# Substitutions in a minibinder against a mycobacterial sigma factor

An aspartate lying beside valine, methionine and leucine side chains was the most distinctive residue of this site, a negative charge at the edge of a nonpolar surface. The target was an RNA polymerase sigma subunit from Mycobacteriaceae, and the binder was a two-helix protein of 65 residues. All structures and binding outcomes described here came from computational prediction, and none was measured.

Target sequence: MPDIVFWVLSDAQLLASYVGGDGSAFEELFRRHHRRLYRVACTLSVNAQDAEDALQEAMISACRGASRFRHDASVLTWLTRILINACTERMRKSLKAQTADIADLADADLDTGGLSGEQDTAVVISRALQRLPVGQRAAVFLVDMHGYSVSQAAAMLGVAEGTIKSRCARGRLSLAAALGYLCPAREV

Starting binder: MSEEEEALMMFMEKFMSALREARERAEKIEETGEVTEERLEEVEDKLELAMFILRLIKKYYESIQ

Here is the predicted structure of the unmutated complex.
């Protein structure tokens, strides 16, 4: 018997319920996607505290904008855009991003304990991204992963387009090196 | 093998891994008949990851031509 559960609230139904006055619906929506959203925040932040702050700011912004959601993308995509904007705004403004980059680069407090044993590819890629300098990590994440143009990424991060291009080029090489270090494979 | 060829092979390996993970998730849905939003999102996540890696391969390949 197929186990299709049509009456279980979808993301869109939860968001509509929240707009209709059920405050607990948004908490469920956010809890459902928290791990994935937190991973994005960690990728675009210099440390775990900044990631948590960005996530909180994004949640507030999403609550305020929920009635304007247009259903032309998934709710998760919409939430992810709000979070990316919060992270990049924080990066542009943060004096800590200029000074903390060295101290906190490897201090991402992800739920992946270690890479020994079987790891899914998403965790491996996320760990590899965390080994990159934050500028390269952000550029590759925005341009290569989320499809922003070089012009858009430059504006979002407050740097020249040439800087985004060079960070992407170096970031791709650094990502390959990080993958080799984390996964010293003897693939057949 | 050059460093460039090694990087391409590494990206290809991760691309194939992401595809295999997506296939495994989809096969489990088919086998159990458990079609839920959560299960479909898991497949979608793996496919999006594979697409990201494929874009990296294409851009890297273009850069070394």
């Amino acid at each position: 018997m197929p186990d299709i559960v049509f009456w279980v609230l979808s993301d869109a139904q939860l968001l509509a319920s929240y707009v209709g006055g059920d405050g607990s619906a948004f908490e469920e929506l956010f809890r459902r996607h928290h791990r994935r959203l937190y991973r994005v925040a960690c990728t675009l932040s210099v440390n775990a505290q900044d990631a948590e702050d960005a996530l909180q700011e994004a949640m507030i912004s999403a609550c305020r904008g929920a009635s304007r959601f247009r259903h032309d993308a998934s709710v998760l995509t919409w939430l992810t855009r709000i979070l990316i904007n919060a992270c990049t705004e924080r990066m542009r403004k943060s004096l800590k991003a200029q000074t903390a980059d060295i101290a906190d680069l490897a201090d991402a407090d992800l739920d992946t304990g270690g890479l020994s044993g079987e790891q899914d590819t998403a965790v491996v890629i996320s760990r590899a991204l965390q080994r990159l300098p934050v500028g390269q990590r952000a550029a590759v994440f925005l341009v290569d992963m989320h499809g922003y143009s070089v012009s858009q990424a430059a504006a979002m991060l407050g740097v020249a387009e040439g800087t985004i291009k060079s960070r992407c080029a170096r970031g791709r090489l650094s990502l390959a090196a990080a993958l080799g270090y984390l996964c010293p494979a003897r693939e057949v | 093998m050059s460093e460039e060829e090694e990087a391409l092979m590494m990206f290809m390996e991760k691309f194939m891994s992401a595809l295999r993970e997506a296939r495994e998730r989809a096969e489990k849905i088919e086998e159990t008949g458990e079609v839920t939003e959560e299960r479909l999102e898991e497949v979608e996540d793996k496919l999006e990851l594979a697409m990201f890696i494929l874009r990296l391969i294409k851009k890297y390949y273009e850069s070394i031509q």

In the starting model, the binder's second helix laid Phe52 and Leu56 against that aspartate, target Asp144, while its first helix rested Met10 and Phe11 on target Leu179. Each mutant was made from the working design, meaning the best so far, and compared with it.

Mutant 1 combined F11Y, E34N and L49F. Binder Phe11 had rested on target Leu175, Ala176 and Leu179, loop residue Glu34 lay near target Asp3, and Leu49 in the second helix touched target Thr121, Ala122 and Ile125. The mutant scored below the starting design and was dropped. It could not be placed reliably on the target, so no contacts explained the loss, though an added hydroxyl or a bulkier ring may have fitted poorly.

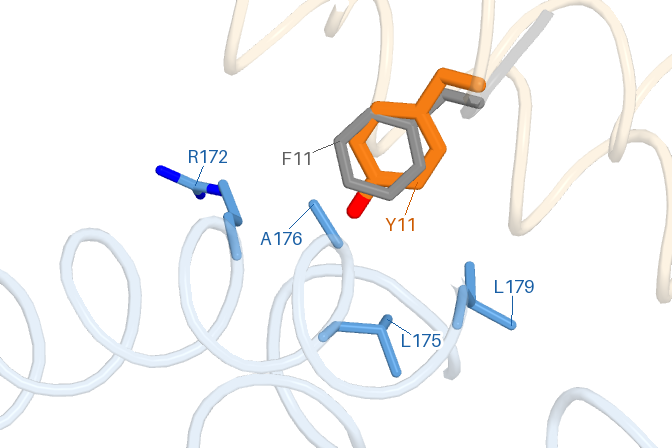
F11Y laid onto the earlier pose, with the old side chain gray, the new one orange, and target Arg172, Leu175, Ala176 and Leu179 blue. These views use one predicted model apiece and draw its polar contacts as dashes; a bond that most other predictions lack is treated as absent in the text.

Mutant 2 made the substitution I53L in the second helix, where isoleucine had grazed target Thr121. It was predicted to strengthen binding and became the working design. Leucine brushed both Thr121 and Ile125 of the target. Branching farther from the backbone may have suited this surface, and leucine generally favors helices more than isoleucine does.

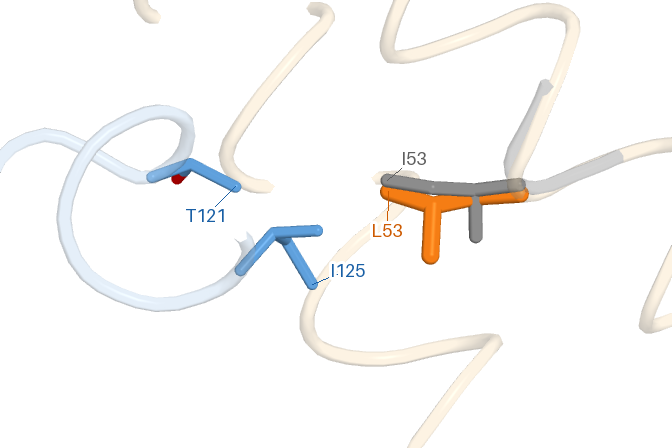
I53L beside target Thr121 and Ile125.

Mutant 3 carried M10I in the first helix, where methionine had leaned on target Leu179. The change was computed to be favorable and was kept. Isoleucine retained that contact and added target Ala176, suggesting that a compact, less flexible side chain covered this nonpolar patch better.

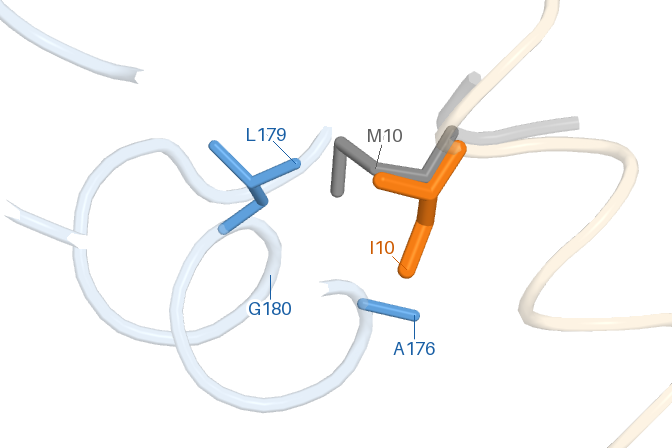
M10I with target Ala176, Leu179 and Gly180.

Mutant 4 introduced K46N in the second helix, replacing a lysine that formed a salt bridge with target Asp120. It scored about level with the working design and was not adopted. Asparagine found no lasting partner, so the bridge probably contributed little, as is common for charge pairs exposed to water.

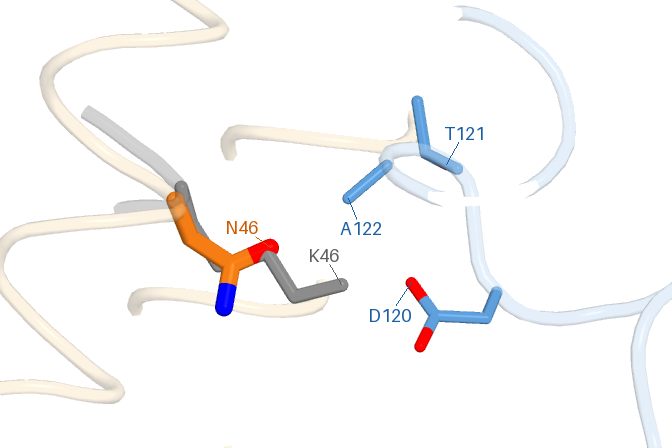
K46N near target Asp120, Thr121 and Ala122.

Mutant 5 made L56N in the second helix, where leucine had lain against target Asp144 and Arg172. It was predicted to weaken binding greatly and was discarded. Asparagine only skimmed those residues. Elsewhere, binder Tyr60 gained a hydrogen bond to the backbone of target Arg172, and binder Glu48 lost a salt bridge to target Arg36. Charged side chains also contain nonpolar carbon, and leucine probably fitted against those parts as the polar amide could not.

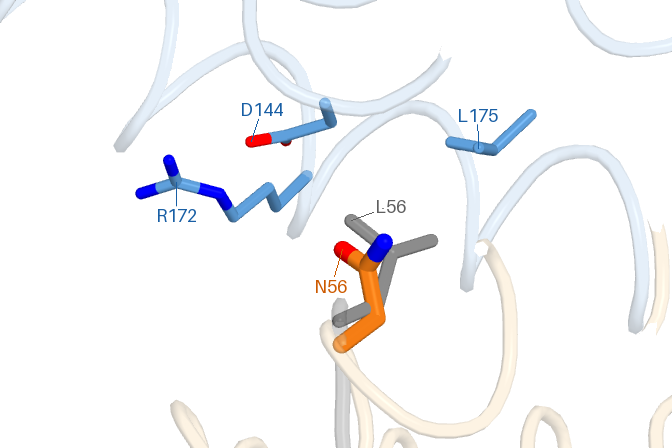
L56N with target Asp144, Arg172 and Leu175.

Mutant 6 joined K14F and K28E in the first helix with E41Q in the second. Binder Lys14 had touched target Leu179 and Cys183, Lys28 had no regular partner, and Glu41 had grazed target His33 and Arg36. The mutant scored above the working design, and all three substitutions were carried forward. Phe14 kept the lysine's contacts and reached target Val124, Gln41 settled against target Leu76, and Glu28 stayed free. A ring plausibly suited the hydrophobic patch better than a charge did, but no substitution was tested alone.

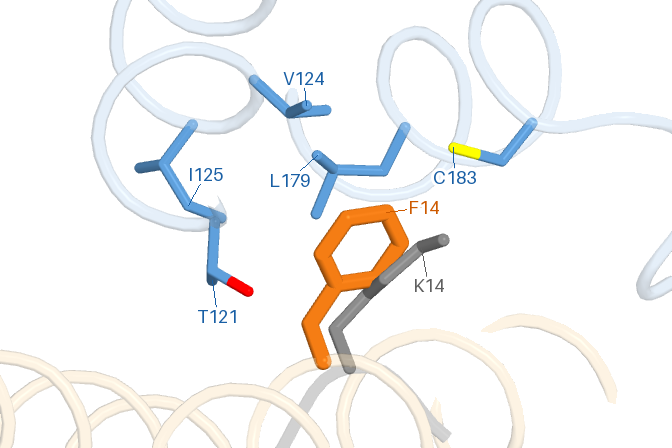
K14F among target Thr121, Val124, Ile125, Leu179 and Cys183.

Mutant 7 placed I64M near the end of the second helix, where isoleucine had made no persistent target contact. It was computed to be favorable and was retained. Methionine made none either, although binder Glu38 gained a salt bridge with target Arg36. Local contacts did not explain the gain, which may have been indirect.

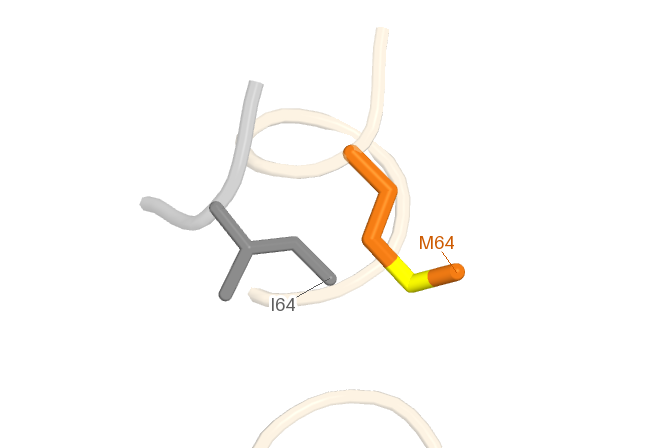
I64M, with the old binder laid onto the new pose and no target residue close enough to draw.

Mutant 8 carried E42Q, at a second-helix glutamate that lightly touched target Arg36. Predicted binding was essentially unchanged, and the working design stood. Glutamine kept the glancing contact, while binder Glu13 gained a salt bridge with target Arg186. The charge at position 42 appeared dispensable.

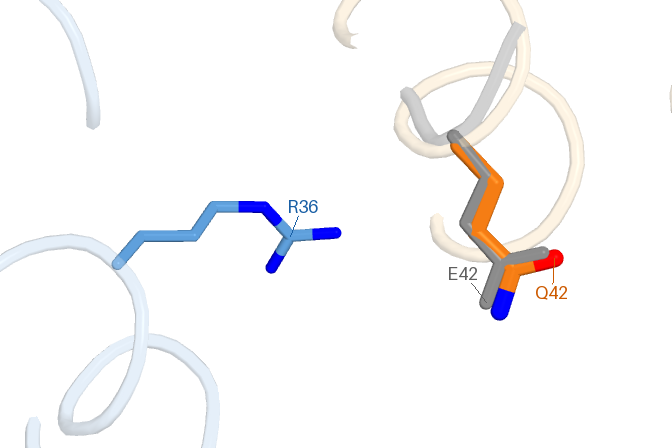
E42Q beside target Arg36.

Mutant 9 introduced L56Y at the leucine seated against target Asp144 and Arg172. It scored far below the working design and was rejected. Tyrosine touched both residues and even formed a hydrogen bond to Asp144, but binder Tyr60 lost its contact with target Arg172, and binder Glu38 its bridge to target Arg36. The larger, more polar side chain probably disturbed its neighbors. Together with L56N, this suggested a need for leucine's size as well as its nonpolar character.

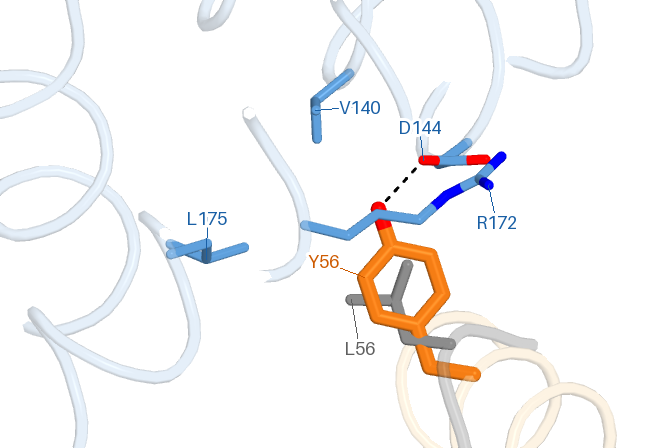
L56Y with target Val140, Asp144, Arg172 and Leu175.

Mutant 10 combined F14L, E34D and L53Q. Binder Phe14 had covered target Val124, Leu179 and Cys183, Glu34 had no stable contact, and Leu53 now rested on target Ile125. The set was computed to be unfavorable and was left behind. Leu14 touched target Leu179 and Leu182, Asp34 remained free, and Gln53 still met Ile125. Binder Phe52 gained target Ile125, but Phe11 lost target Leu179, and Leu49 lost target Thr121 and Ile125. A smaller residue at 14 or a polar one at 53 may have loosened the hydrophobic cluster, though their effects could not be separated.

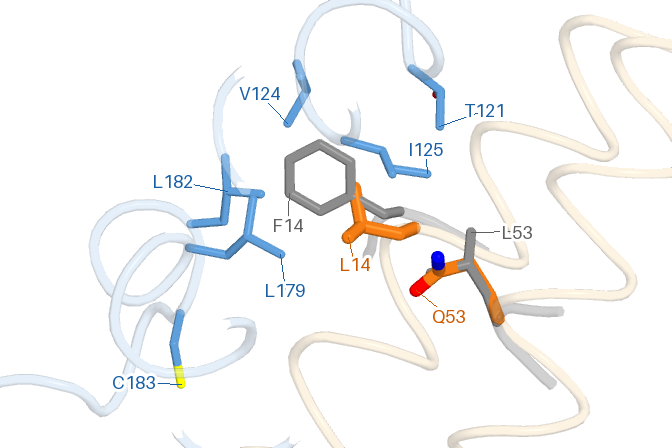
F14L and L53Q with target Val124, Ile125, Leu179, Leu182 and Cys183.

Mutant 11 made E34M in the loop, where glutamate had no consistent target partner. The substitution was computed to be neutral and was not kept. Methionine also found nothing to hold, suggesting that this position lay outside the useful interface.

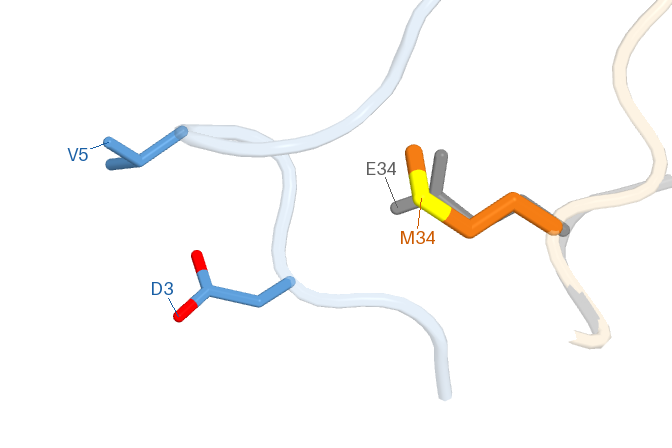
E34M near target Asp3 and Val5.

Mutant 12 brought together E37R, L56A and K59R in the second helix. Binder Glu37 had touched target Ser10 and Asp11, hydrogen bonding to the latter's backbone despite their like charges, and had formed a salt bridge with target Arg32. Leu56 had met target Asp144 and Arg172, and Lys59 had lain against that same arginine. The combination was predicted to weaken binding sharply and was dropped. Arg37 bonded to the backbone of target Leu9 but put its positive charge against Arg32, Ala56 lost contact, and Arg59 behaved much like the lysine. Binder Glu38 and Gln41 also lost their contacts with target Arg36 and Leu76, respectively. Losing leucine fitted the earlier results at 56, but charge repulsion may have contributed too.

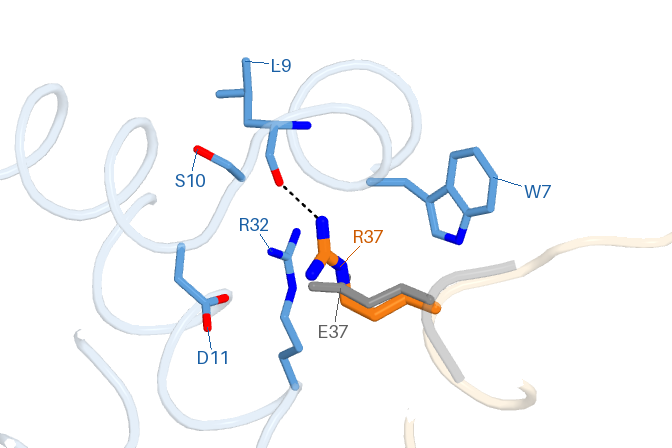
E37R with target Leu9, Ser10, Asp11 and Arg32, the old binder laid onto the new pose.

Mutant 13 carried E13V in the first helix, where glutamate had brushed target Arg186. It scored about the same as the working design, which stayed in place. Valine brushed the same arginine, a contact probably too marginal for its chemistry to matter.

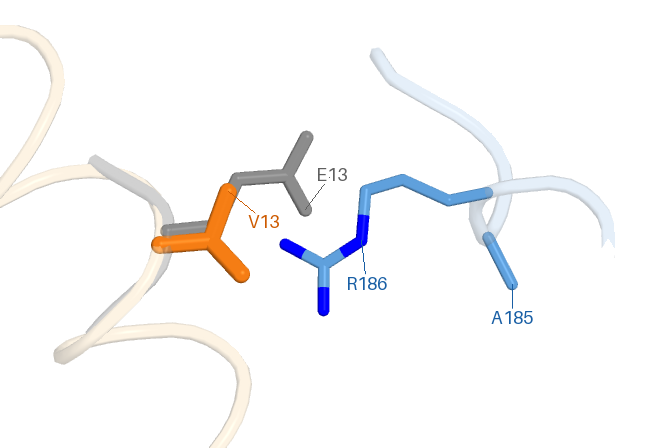
E13V beside target Ala185 and Arg186.

Mutant 14 placed E4A early in the first helix, at a glutamate that just reached target Leu173. Predicted binding hardly moved, and the substitution was set aside. Alanine had no regular contact, while binder Phe14 picked up target Ile125. The glutamate had apparently added little.

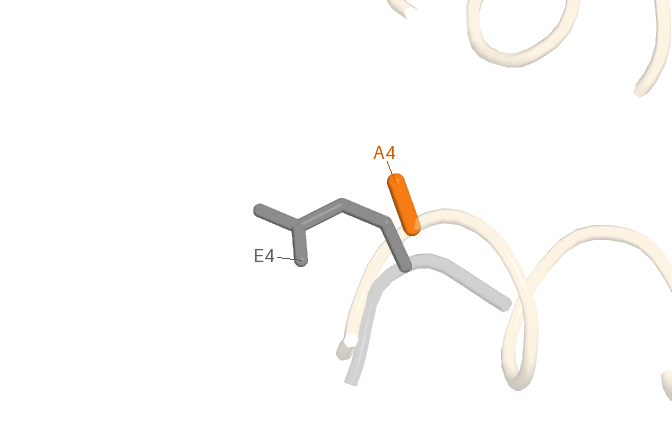
E4A, with no target residue near enough to draw.

Mutant 15 made Y60V in the second helix. Tyrosine had lain against target Arg172 and Leu173 and formed a hydrogen bond to the latter's backbone. The mutant scored above the working design and replaced it. Valine only grazed those two residues, so the contacts did not account for the gain. A smaller side chain may have let the helix sit more comfortably.

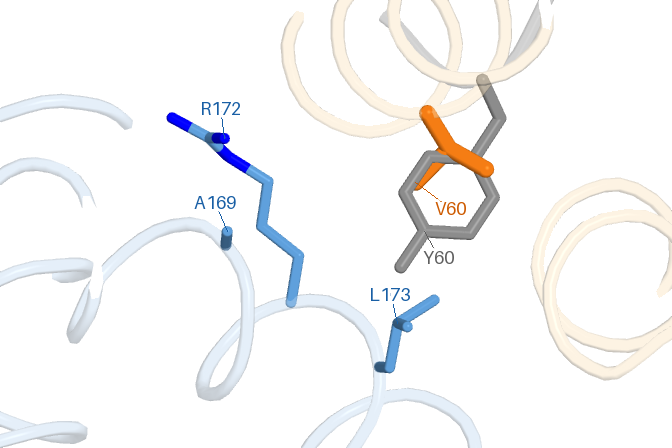
Y60V with target Ala169, Arg172 and Leu173.

Mutant 15 was the best design overall, carrying M10I, K14F, K28E, E41Q, I53L, Y60V and I64M. It scored far above the starting design, and its interface was predicted with confidence.

Final binder: MSEEEEALMIFMEFFMSALREARERAEEIEETGEVTEERLQEVEDKLELAMFLLRLIKKVYESMQ

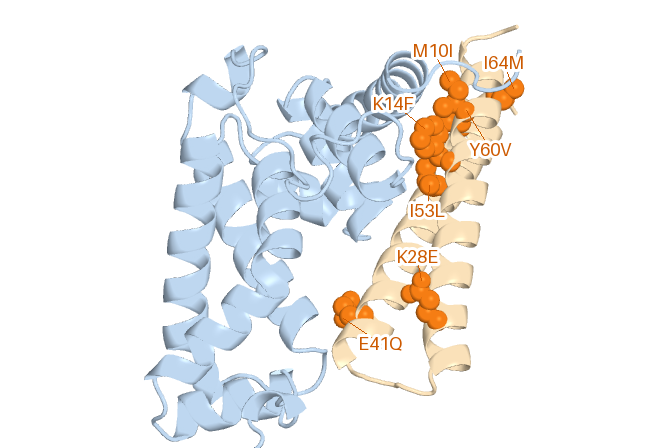
The final complex, with the target pale blue, the binder pale orange, and side chains that differ from the start as orange spheres.

Against this target, the predictions favored a hydrophobic face spanning both binder helices. On the first, Ile10, Phe11 and Phe14 gathered around target Leu179, with the ring at 14 also reaching target Val124. On the second, Leu49 and Leu53 met target Ile125, and Phe52 covered target Val140, Asp144, Met145 and Leu175. The clearest preference was for leucine at 56, against target Asp144 and Arg172, while nearby position 60 did better with valine than with tyrosine.

Polar contacts bordered this face. Binder Glu21 formed hydrogen bonds to target Thr121, Glu37 paired with target Arg32, and Glu38 and Asp45 paired with target Arg36, though none was tested alone. Single substitutions at binder positions 4, 13, 34, 42 and 46 made little difference. The predictions argued against polar or bulky replacements at 56 and, less certainly because the changes came in groups, against alanine there, a positive charge at 37, or added polarity within the hydrophobic face.